# A nanobody against ribosomal protein uL18

The starting design was a 118-residue nanobody modelled against the strands and adjoining loops of uL18, a protein of the bacterial large ribosomal subunit.

Target sequence: MFKKVDRKASRQKKQMSIRNKISGTPERPRLSVFRSNTNIFAQLIDDVNGVTLVSASTIDKALKGSIANGGNIEAAKAVGKAIAERAKEKGIDAIVFDRSGYKYTGRVAALADAAREAGLSF

Starting nanobody: EVQLVESGGGLVQPGGSLTLSCAASGFTLDNIFMAWYRQAPGKKRELVAGIFSDGFTVYMDSVKGRFTISRDNAKNSVYLQMNSLRAEDTAVYYCAAEDQDIEGEIYWGQGTLVTVSS

Predicted complex (target, then binder):
Amino acid sequence: MFKKVDRKASRQKKQMSIRNKISGTPERPRLSVFRSNTNIFAQLIDDVNGVTLVSASTIDKALKGSIANGGNIEAAKAVGKAIAERAKEKGIDAIVFDRSGYKYTGRVAALADAAREAGLSF
Amino acid sequence: EVQLVESGGGLVQPGGSLTLSCAASGFTLDNIFMAWYRQAPGKKRELVAGIFSDGFTVYMDSVKGRFTISRDNAKNSVYLQMNSLRAEDTAVYYCAAEDQDIEGEIYWGQGTLVTVSS
Repeated sequence: MFKKVDRKASRQKKQMSIRNKISGTPERPRLSVFRSNTNIFAQLIDDVNGVTLVSASTIDKALKGSIANGGNIEAAKAVGKAIAERAKEKGIDAIVFDRSGYKYTGRVAALADAAREAGLSF
Repeated sequence: EVQLVESGGGLVQPGGSLTLSCAASGFTLDNIFMAWYRQAPGKKRELVAGIFSDGFTVYMDSVKGRFTISRDNAKNSVYLQMNSLRAEDTAVYYCAAEDQDIEGEIYWGQGTLVTVSS
């Protein structure tokens, strides 16, 4: 039996369970991280109003010049620092971290650690 | 079975417009990051535009203000409106799908060719 055919359904079920327990507000938005082989995207999401308040990613013009590879640890740190700085510009100091089925290792951990170092509380 | 089918490619003059469509089957677009990539001959495949399930969009700098990505969850489809086309936009355009929160494979369409030439 080819197991790869069922991976998506299993991931969707796991993601739904985790997401039901984590919700962002305008005062304490949800930090959501998406990583791909080539890019990393971060968002601070207000689930009450259904909007993204702040974002940062490896395709941002401001970050592209200082990042040689959008899919590595250094890129994740740069995105973490950027999302925190932009959050503070909008008066956001505290967030809820949403790991959404990702293990707290590698690029996800590097992004989160950089965001904390830059001043976000979570 | 997961499938992505692109359409709408073709030959267009500089300054012209073209709409690409991507029909998804085998999954719903819930929590799926949908994107358009392109690859010109001899170049690396690059992300052109992406749209998250909540409607948030990202664009590469050279297409901002000219291209618009959108999604229609009822039709299980994603679109790329391309305006003010330039010769350098000539490429094969690929639809791509990734789960937003769970690491996994990128699903690719077969691509549709866009040629911008007079």

Residues are numbered sequentially along each chain, not by an antibody scheme. The binder's Phe33 in CDR1 and Phe52 in CDR2 both rested on target Phe34 and Phe41. Nearby, binder Val58 met target Phe41 and Ile59, Phe56 covered target Gln43 and Thr52, and framework Asp61 lay against target Lys61. CDR3 reached target residues 34 to 36 through Glu98, Gln100 and Glu103.

All structures and effects were computed rather than measured, with each mutant judged by how its predicted interface scored against that of the current lead.

## CDR3 and the target's Arg35

The mutation E103Q removed the charge from a CDR3 glutamate that lay against target Arg35 and formed a salt bridge with it. The mutant ranked about level with the starting design and was not kept. Gln103 hydrogen-bonded to the same arginine, suggesting that a neutral partner could serve as well as a charged one.

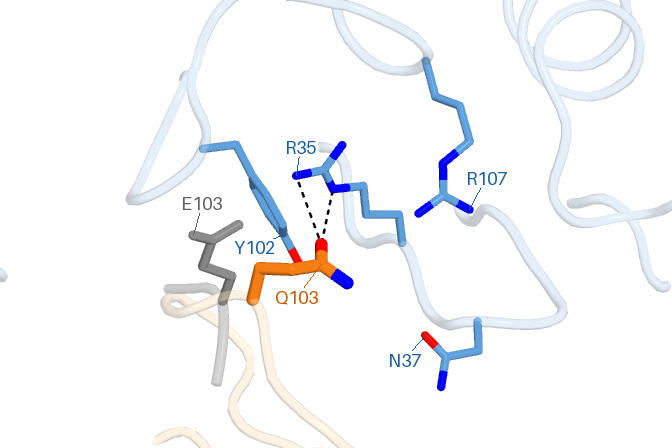
E103Q near target Arg35 and Asn37, with the old side chain in gray, the new one in orange and target residues in blue. Only one of the repeated predictions is pictured each time, with dashes for its possible hydrogen bonds; some don't hold up in repeat predictions, and the text doesn't count them.

E103D kept the charge facing target Arg35 but shortened the side chain. Predicted affinity was essentially unchanged. Asp103 formed salt bridges with target Arg35 and Arg107, and the pose shifted: binder Leu47 reached target Phe41, while binder Phe33 left it and Phe56 left target Thr52. These gains and losses may have cancelled.

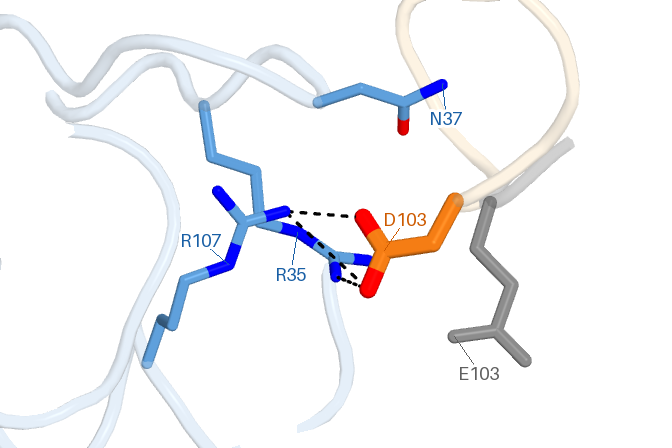
E103D near target Arg35 and Arg107, with the old binder laid onto the new pose.

The next mutant combined V58L, E98D, D99P and I102L. Binder Val58 had contacted target Phe41 and Ile59, and Glu98 target Phe34 and Ser36, whereas Asp99 and Ile102 had only grazed target Phe34 and Tyr102, respectively. The combination scored below the starting design. It could not be placed reliably on the target, so its contacts were uncertain. Proline might have constrained CDR3 unfavorably, but no single mutation could be blamed.

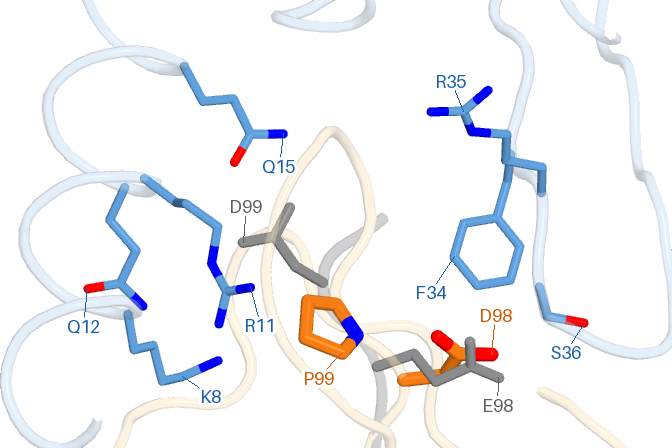
E98D and D99P near target Phe34, Arg35 and Ser36, with the mutant laid onto the earlier design's pose.

E103Y exchanged the glutamate paired with target Arg35 for an aromatic residue. The modelled interaction got stronger, and this mutant became the current lead. Tyr103 lay along target Arg35, Ser36 and Asn37, and binder Glu98 gained a hydrogen bond to the backbone of that asparagine. The broad ring probably covered this loop better than glutamate, glutamine or aspartate had.

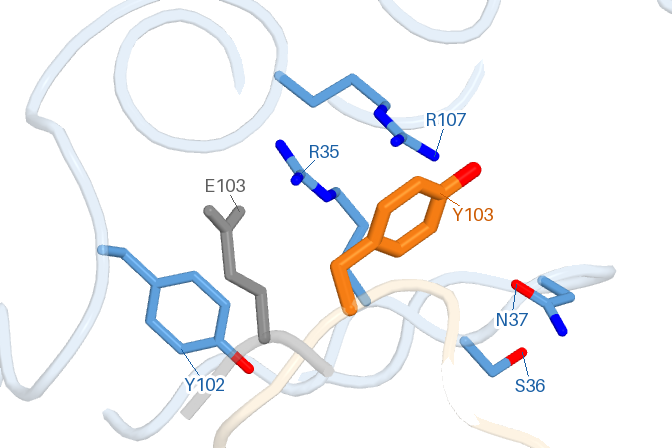
E103Y beside target Arg35, Ser36 and Asn37.

## CDR2 near the target's Thr52

D54N neutralized a CDR2 aspartate that had no persistent contact with the target. The mutant ranked higher than the current lead and replaced it. Asn54 brushed target Gln43, Ile45, Gly50 and Thr52, while binder Leu47 settled against target Phe41. An amide is generally less costly to remove from water than a carboxylate and can donate hydrogen bonds, which may have suited this uncharged patch.

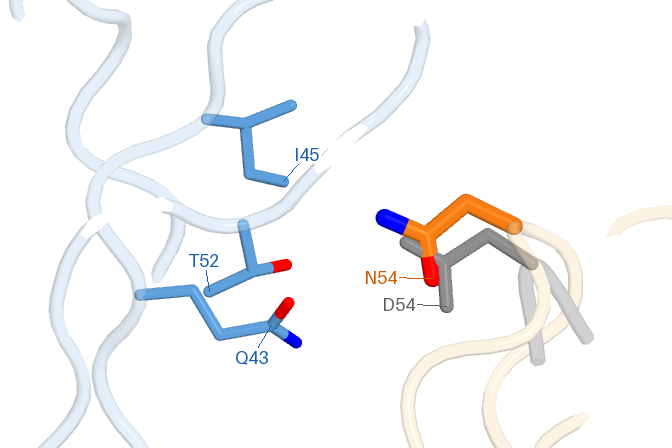
D54N beside target Gln43, Ile45 and Thr52.

## The loops around the rim

I102Q placed a polar side chain at a CDR3 position where isoleucine now had no regular partner. The ranking hardly moved, and the current lead stayed. Gln102 only skimmed target Arg11, apparently too lightly to matter.

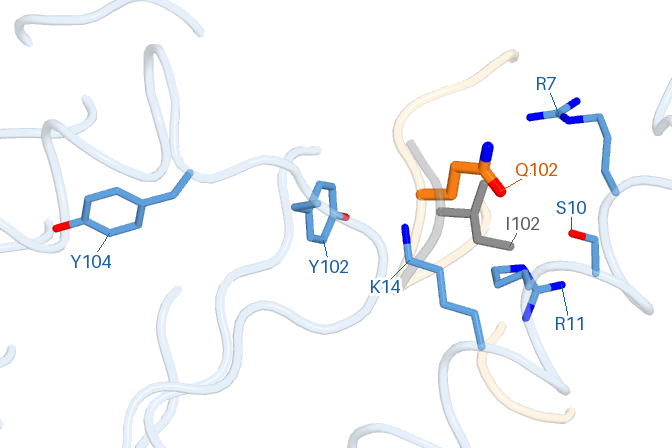
I102Q with target Arg11, Lys14 and Tyr102 among the surrounding residues.

I102Q then appeared together with T57K, Y103Q and I106T. Binder Thr57 and Ile102 had lacked stable contacts, while Tyr103 had rested on target Arg35 and Ile106 on target Asn37. This mutant scored above the current lead, and all four mutations were carried forward. Gln102 hydrogen-bonded to the backbone of target Met1, and Gln103 to target Arg35. Thr106 only grazed target Asn37, which binder Glu98 now lay against, and Lys57 found no lasting partner. A better overall fit of CDR3 was plausible, but the individual contributions could not be separated.

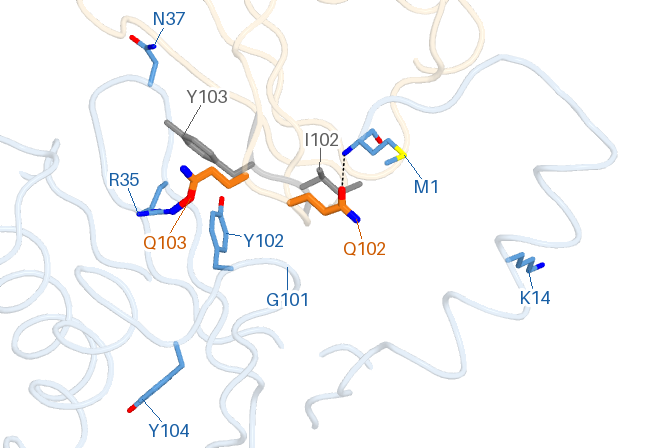
Y103Q and I102Q with target Met1, Arg35, Gly101 and Tyr102.

In CDR1, I32Y enlarged a residue that had leaned on target Phe2. Predicted affinity was higher, making this the current lead. Tyr32 itself made no sustained contact, but the pose shifted. Binder Phe27 and Ala97 left target Phe2, while framework Tyr37 met target Thr38 and hydrogen-bonded to the backbone of target Asn37. Binder Asp61 lost its packing against target Lys61 and approached the like-charged target Asp60. The benefit seemed to be indirect, arising from how the whole nanobody sat.

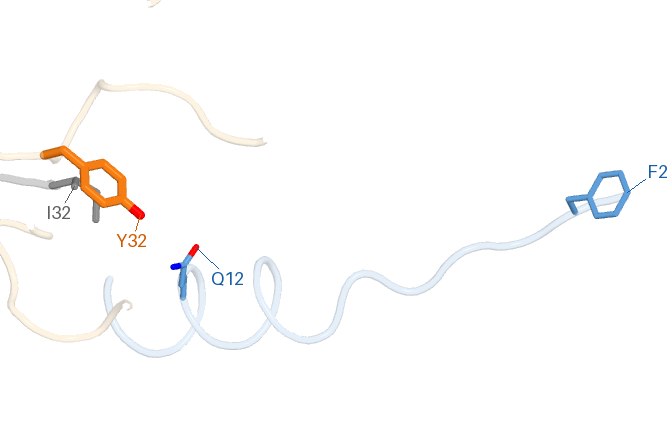
I32Y with target Phe2 and Gln12.

E105D shortened a CDR3 glutamate that had no stable hold on the target. The mutant scored on a par with the current lead and was set aside. Asp105 was equally unengaged, consistent with the neutral result, although binder Asp61 returned to target Lys61.

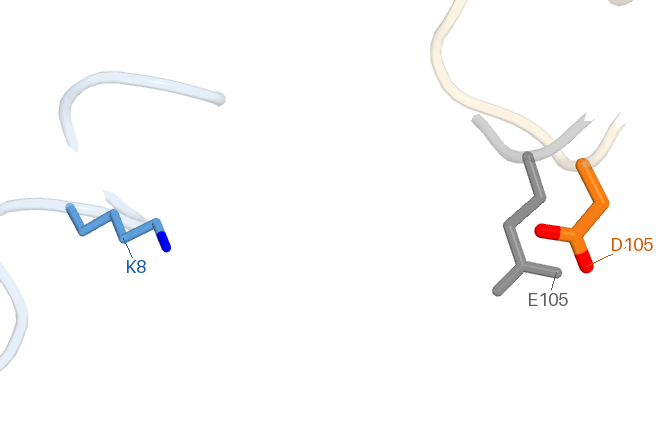
E105D with target Lys8.

## The aromatic residues of CDR2

F56L substituted a branched aliphatic side chain for the ring that now lay over target Thr52 and Ser55. The modelled interaction got much weaker. In a shifted pose, Leu56 contacted target Gln43 instead, and binder Phe52 lost that residue. A new hydrogen bond from binder Asn54 to the same glutamine did not compensate. The flat ring probably covered the strand surface in a way that leucine could not.

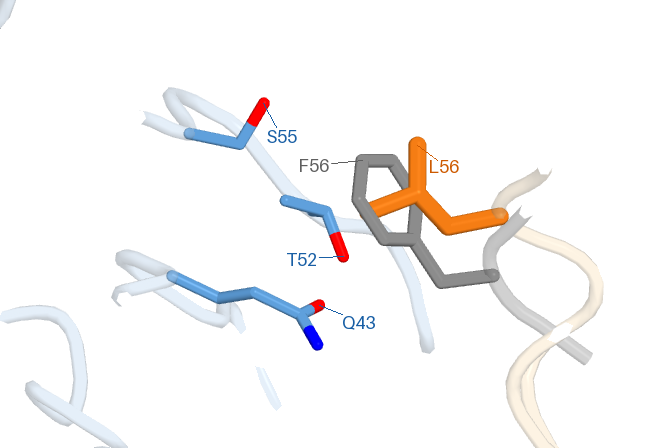
F56L beside target Gln43, Thr52 and Ser55.

F52V changed the binder residue spanning target Phe34, Phe41 and Gln43. This mutant ranked far lower than the current lead. Val52 reached only Phe34, and as the pose shifted, binder Tyr37 lost its hold on target Asn37 and Thr38. Binder Phe56 and Gln100 picked up contacts, but valine appeared too small to bridge the target's aromatic pair.

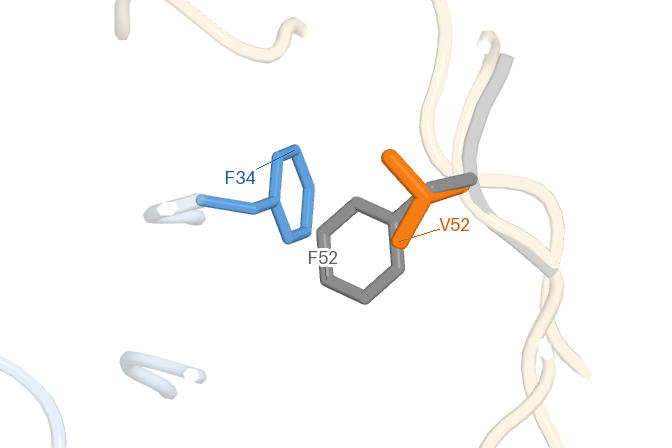
F52V near target Phe34, with the old binder laid onto the new pose.

## CDR3 beside the target's Phe34 and Tyr102

Q102R altered a glutamine whose surroundings had changed since its introduction. It now nestled against target Phe34, Arg35 and Tyr102, hydrogen-bonding to the arginine's backbone and to the tyrosine. The mutant scored below the current lead. Arg102 kept no consistent contact, the pose moved, and binder Tyr37 lost its hydrogen bond. Arginine was probably too long for the site, and its charge may have been unwelcome beside target Arg35.

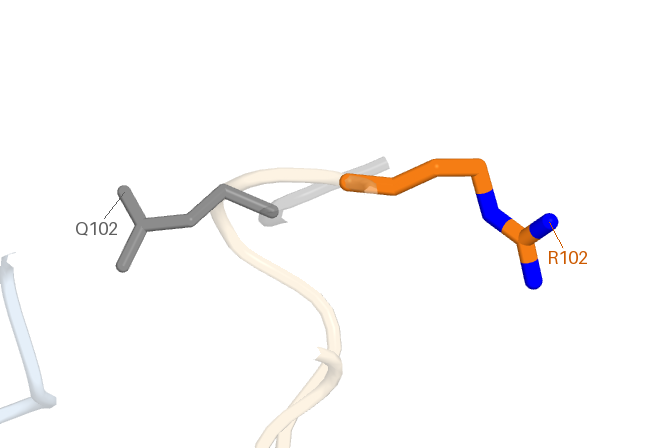
Q102R, with the old binder laid onto the new pose.

D99E lengthened a CDR3 aspartate that made only glancing contact with target Phe34. Predicted affinity was lower. Glu99 touched that ring just as lightly, but binder Gln102 lost its packing against target Phe34 and Tyr102 and its bond to the backbone of target Arg35. Asp99 may therefore have helped shape the loop that presented Gln102.

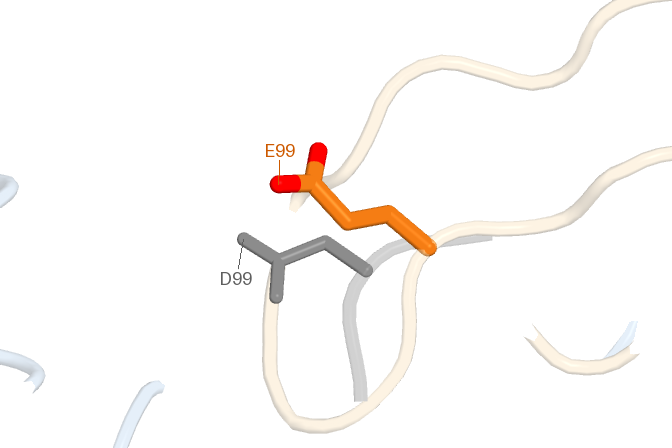
D99E in the binder's CDR3.

## The strand face and its borders

F33L replaced the CDR1 ring seated on target Phe34 and Phe41. The result scored far below the current lead. Leu33 retained only Phe34, and in the shifted pose binder Tyr37 lost its hydrogen bond and its contact with target Thr38. New packing by binder Asp61 and Glu98 did not offset this. As at position 52, a smaller side chain seemed unable to span both target rings.

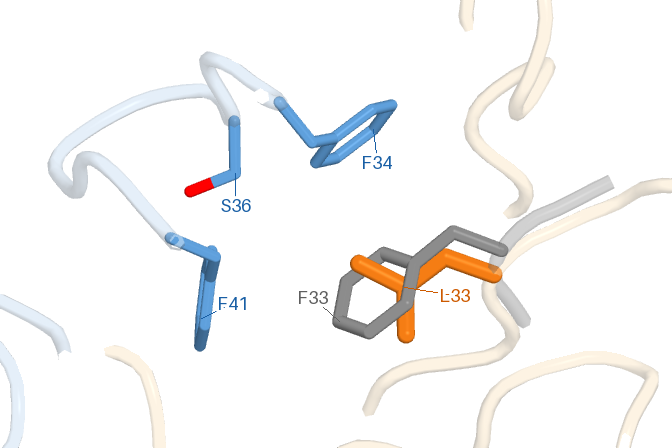
F33L beside target Phe34, Ser36 and Phe41.

N54D restored the original aspartate where the binder's asparagine now hydrogen-bonded to target Thr52. Predicted affinity was much lower. Asp54 merely brushed the threonine, and the bond was gone. Because the two side chains are nearly equal in size, the result pointed to charge or hydrogen-bond donation, in agreement with the earlier D54N mutant.

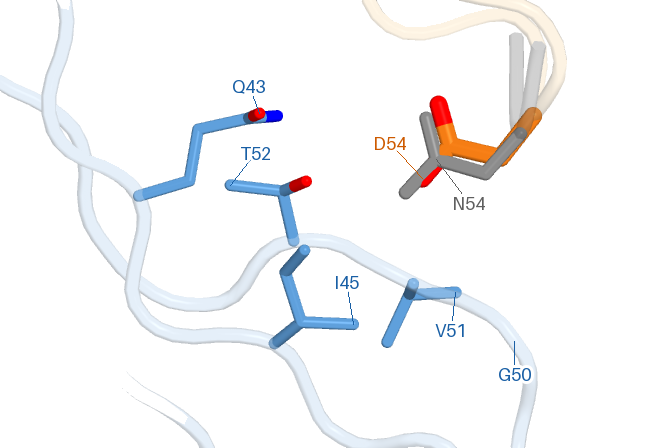
N54D near target Gln43, Ile45 and Thr52.

Another mutant combined Y32I, Q102R, Q103E and E105Y. Binder Tyr32 and Glu105 had no regular partners, Gln102 engaged target Phe34, Arg35 and Tyr102, and Gln103 now bonded to the backbone of target Gly101. The combination ranked lower than the current lead. Glu103 formed a salt bridge with target Arg107, but Ile32 stayed unengaged, and Arg102 and Tyr105 only skimmed the loop around target Asn37. The pose shifted, separating binder Phe33 from target Phe41 and binder Tyr37 from target Asn37. Q102R had been unfavorable alone and may have contributed, though its share was unknown.

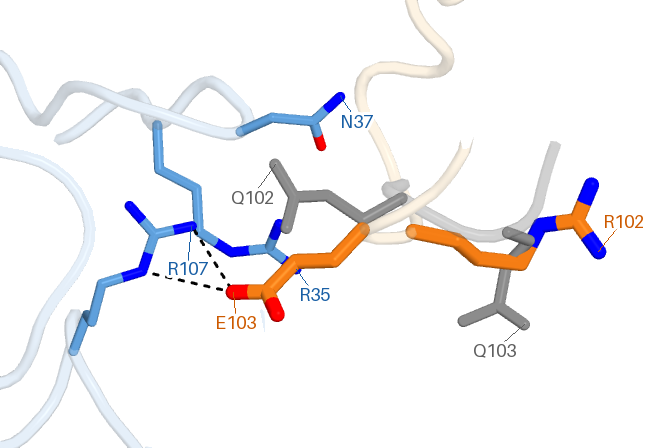
Q102R and Q103E near target Arg35, Asn37 and Arg107, with the old binder laid onto the new pose.

F33Y added a hydroxyl to the binder ring that contacted target Phe34 and Phe41. The modelled interaction got weaker. The nanobody adopted a different pose, with Tyr33 against target Ser36 instead. Aromatic character alone seemed insufficient, perhaps because the hydrophobic site offered the hydroxyl neither room nor a partner.

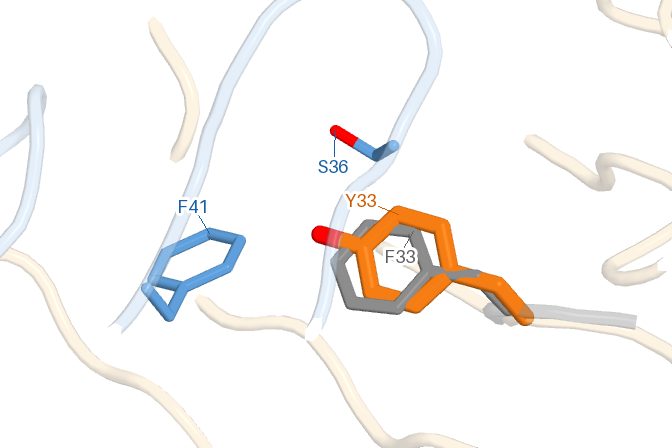
F33Y near target Ser36 and Phe41, with the old binder laid onto the new pose.

N54Q extended the binder amide bonded to target Thr52 by one methylene group. The mutant ranked far lower than the current lead. Yet Gln54 hydrogen-bonded to both target Gln43 and Thr52, and binder Asp61 no longer sat close to target Asp60. The contacts did not explain the loss, although a longer, more flexible side chain may have been costlier to hold in place.

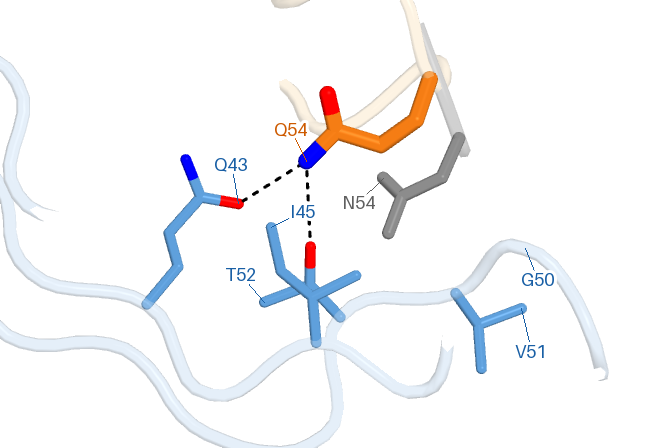
N54Q near target Gln43, Ile45 and Thr52.

## What the uL18 surface favored

The best design overall was the lead established by I32Y, which also carried D54N, T57K, I102Q, E103Q and I106T. It ranked far higher than the starting design, and its interface was predicted with confidence.

Final nanobody: EVQLVESGGGLVQPGGSLTLSCAASGFTLDNYFMAWYRQAPGKKRELVAGIFSNGFKVYMDSVKGRFTISRDNAKNSVYLQMNSLRAEDTAVYYCAAEDQDQQGETYWGQGTLVTVSS

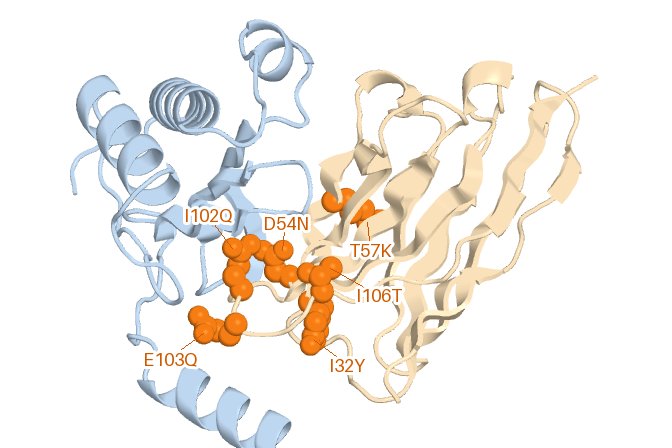
The whole final complex, with the target in pale blue, the binder in pale orange and side chains that differ from the start as orange spheres.

The predictions favored a core of phenylalanines, with binder positions 33 and 52 spanning target Phe34 and Phe41, and position 56 covering target Thr52 and Ser55. Binder Leu47, Val58 and Met60 extended this hydrophobic surface to target Ile59, although none was tested alone.

Around that core, they favored neutral amides: Asn54 facing target Thr52 and, in the final pose, Gln102 between target Arg35 and Tyr102, apparently supported by binder Asp99. Binder position 103 was more tolerant and needed no salt bridge. Tyr32 was preferred despite lacking a direct partner, in a pose where binder Tyr37, Arg45, Glu98 and Trp108 gathered around target Asn37.

The changes to avoid, by these predictions, were smaller aliphatic residues in place of the core rings, a hydroxyl at binder position 33, an acid or a longer amide at 54, a longer acid at 99 and arginine at 102. Extra hydrogen bonds or salt bridges did not reliably raise predicted affinity, and the fit of each side chain within the whole pose appeared to matter more.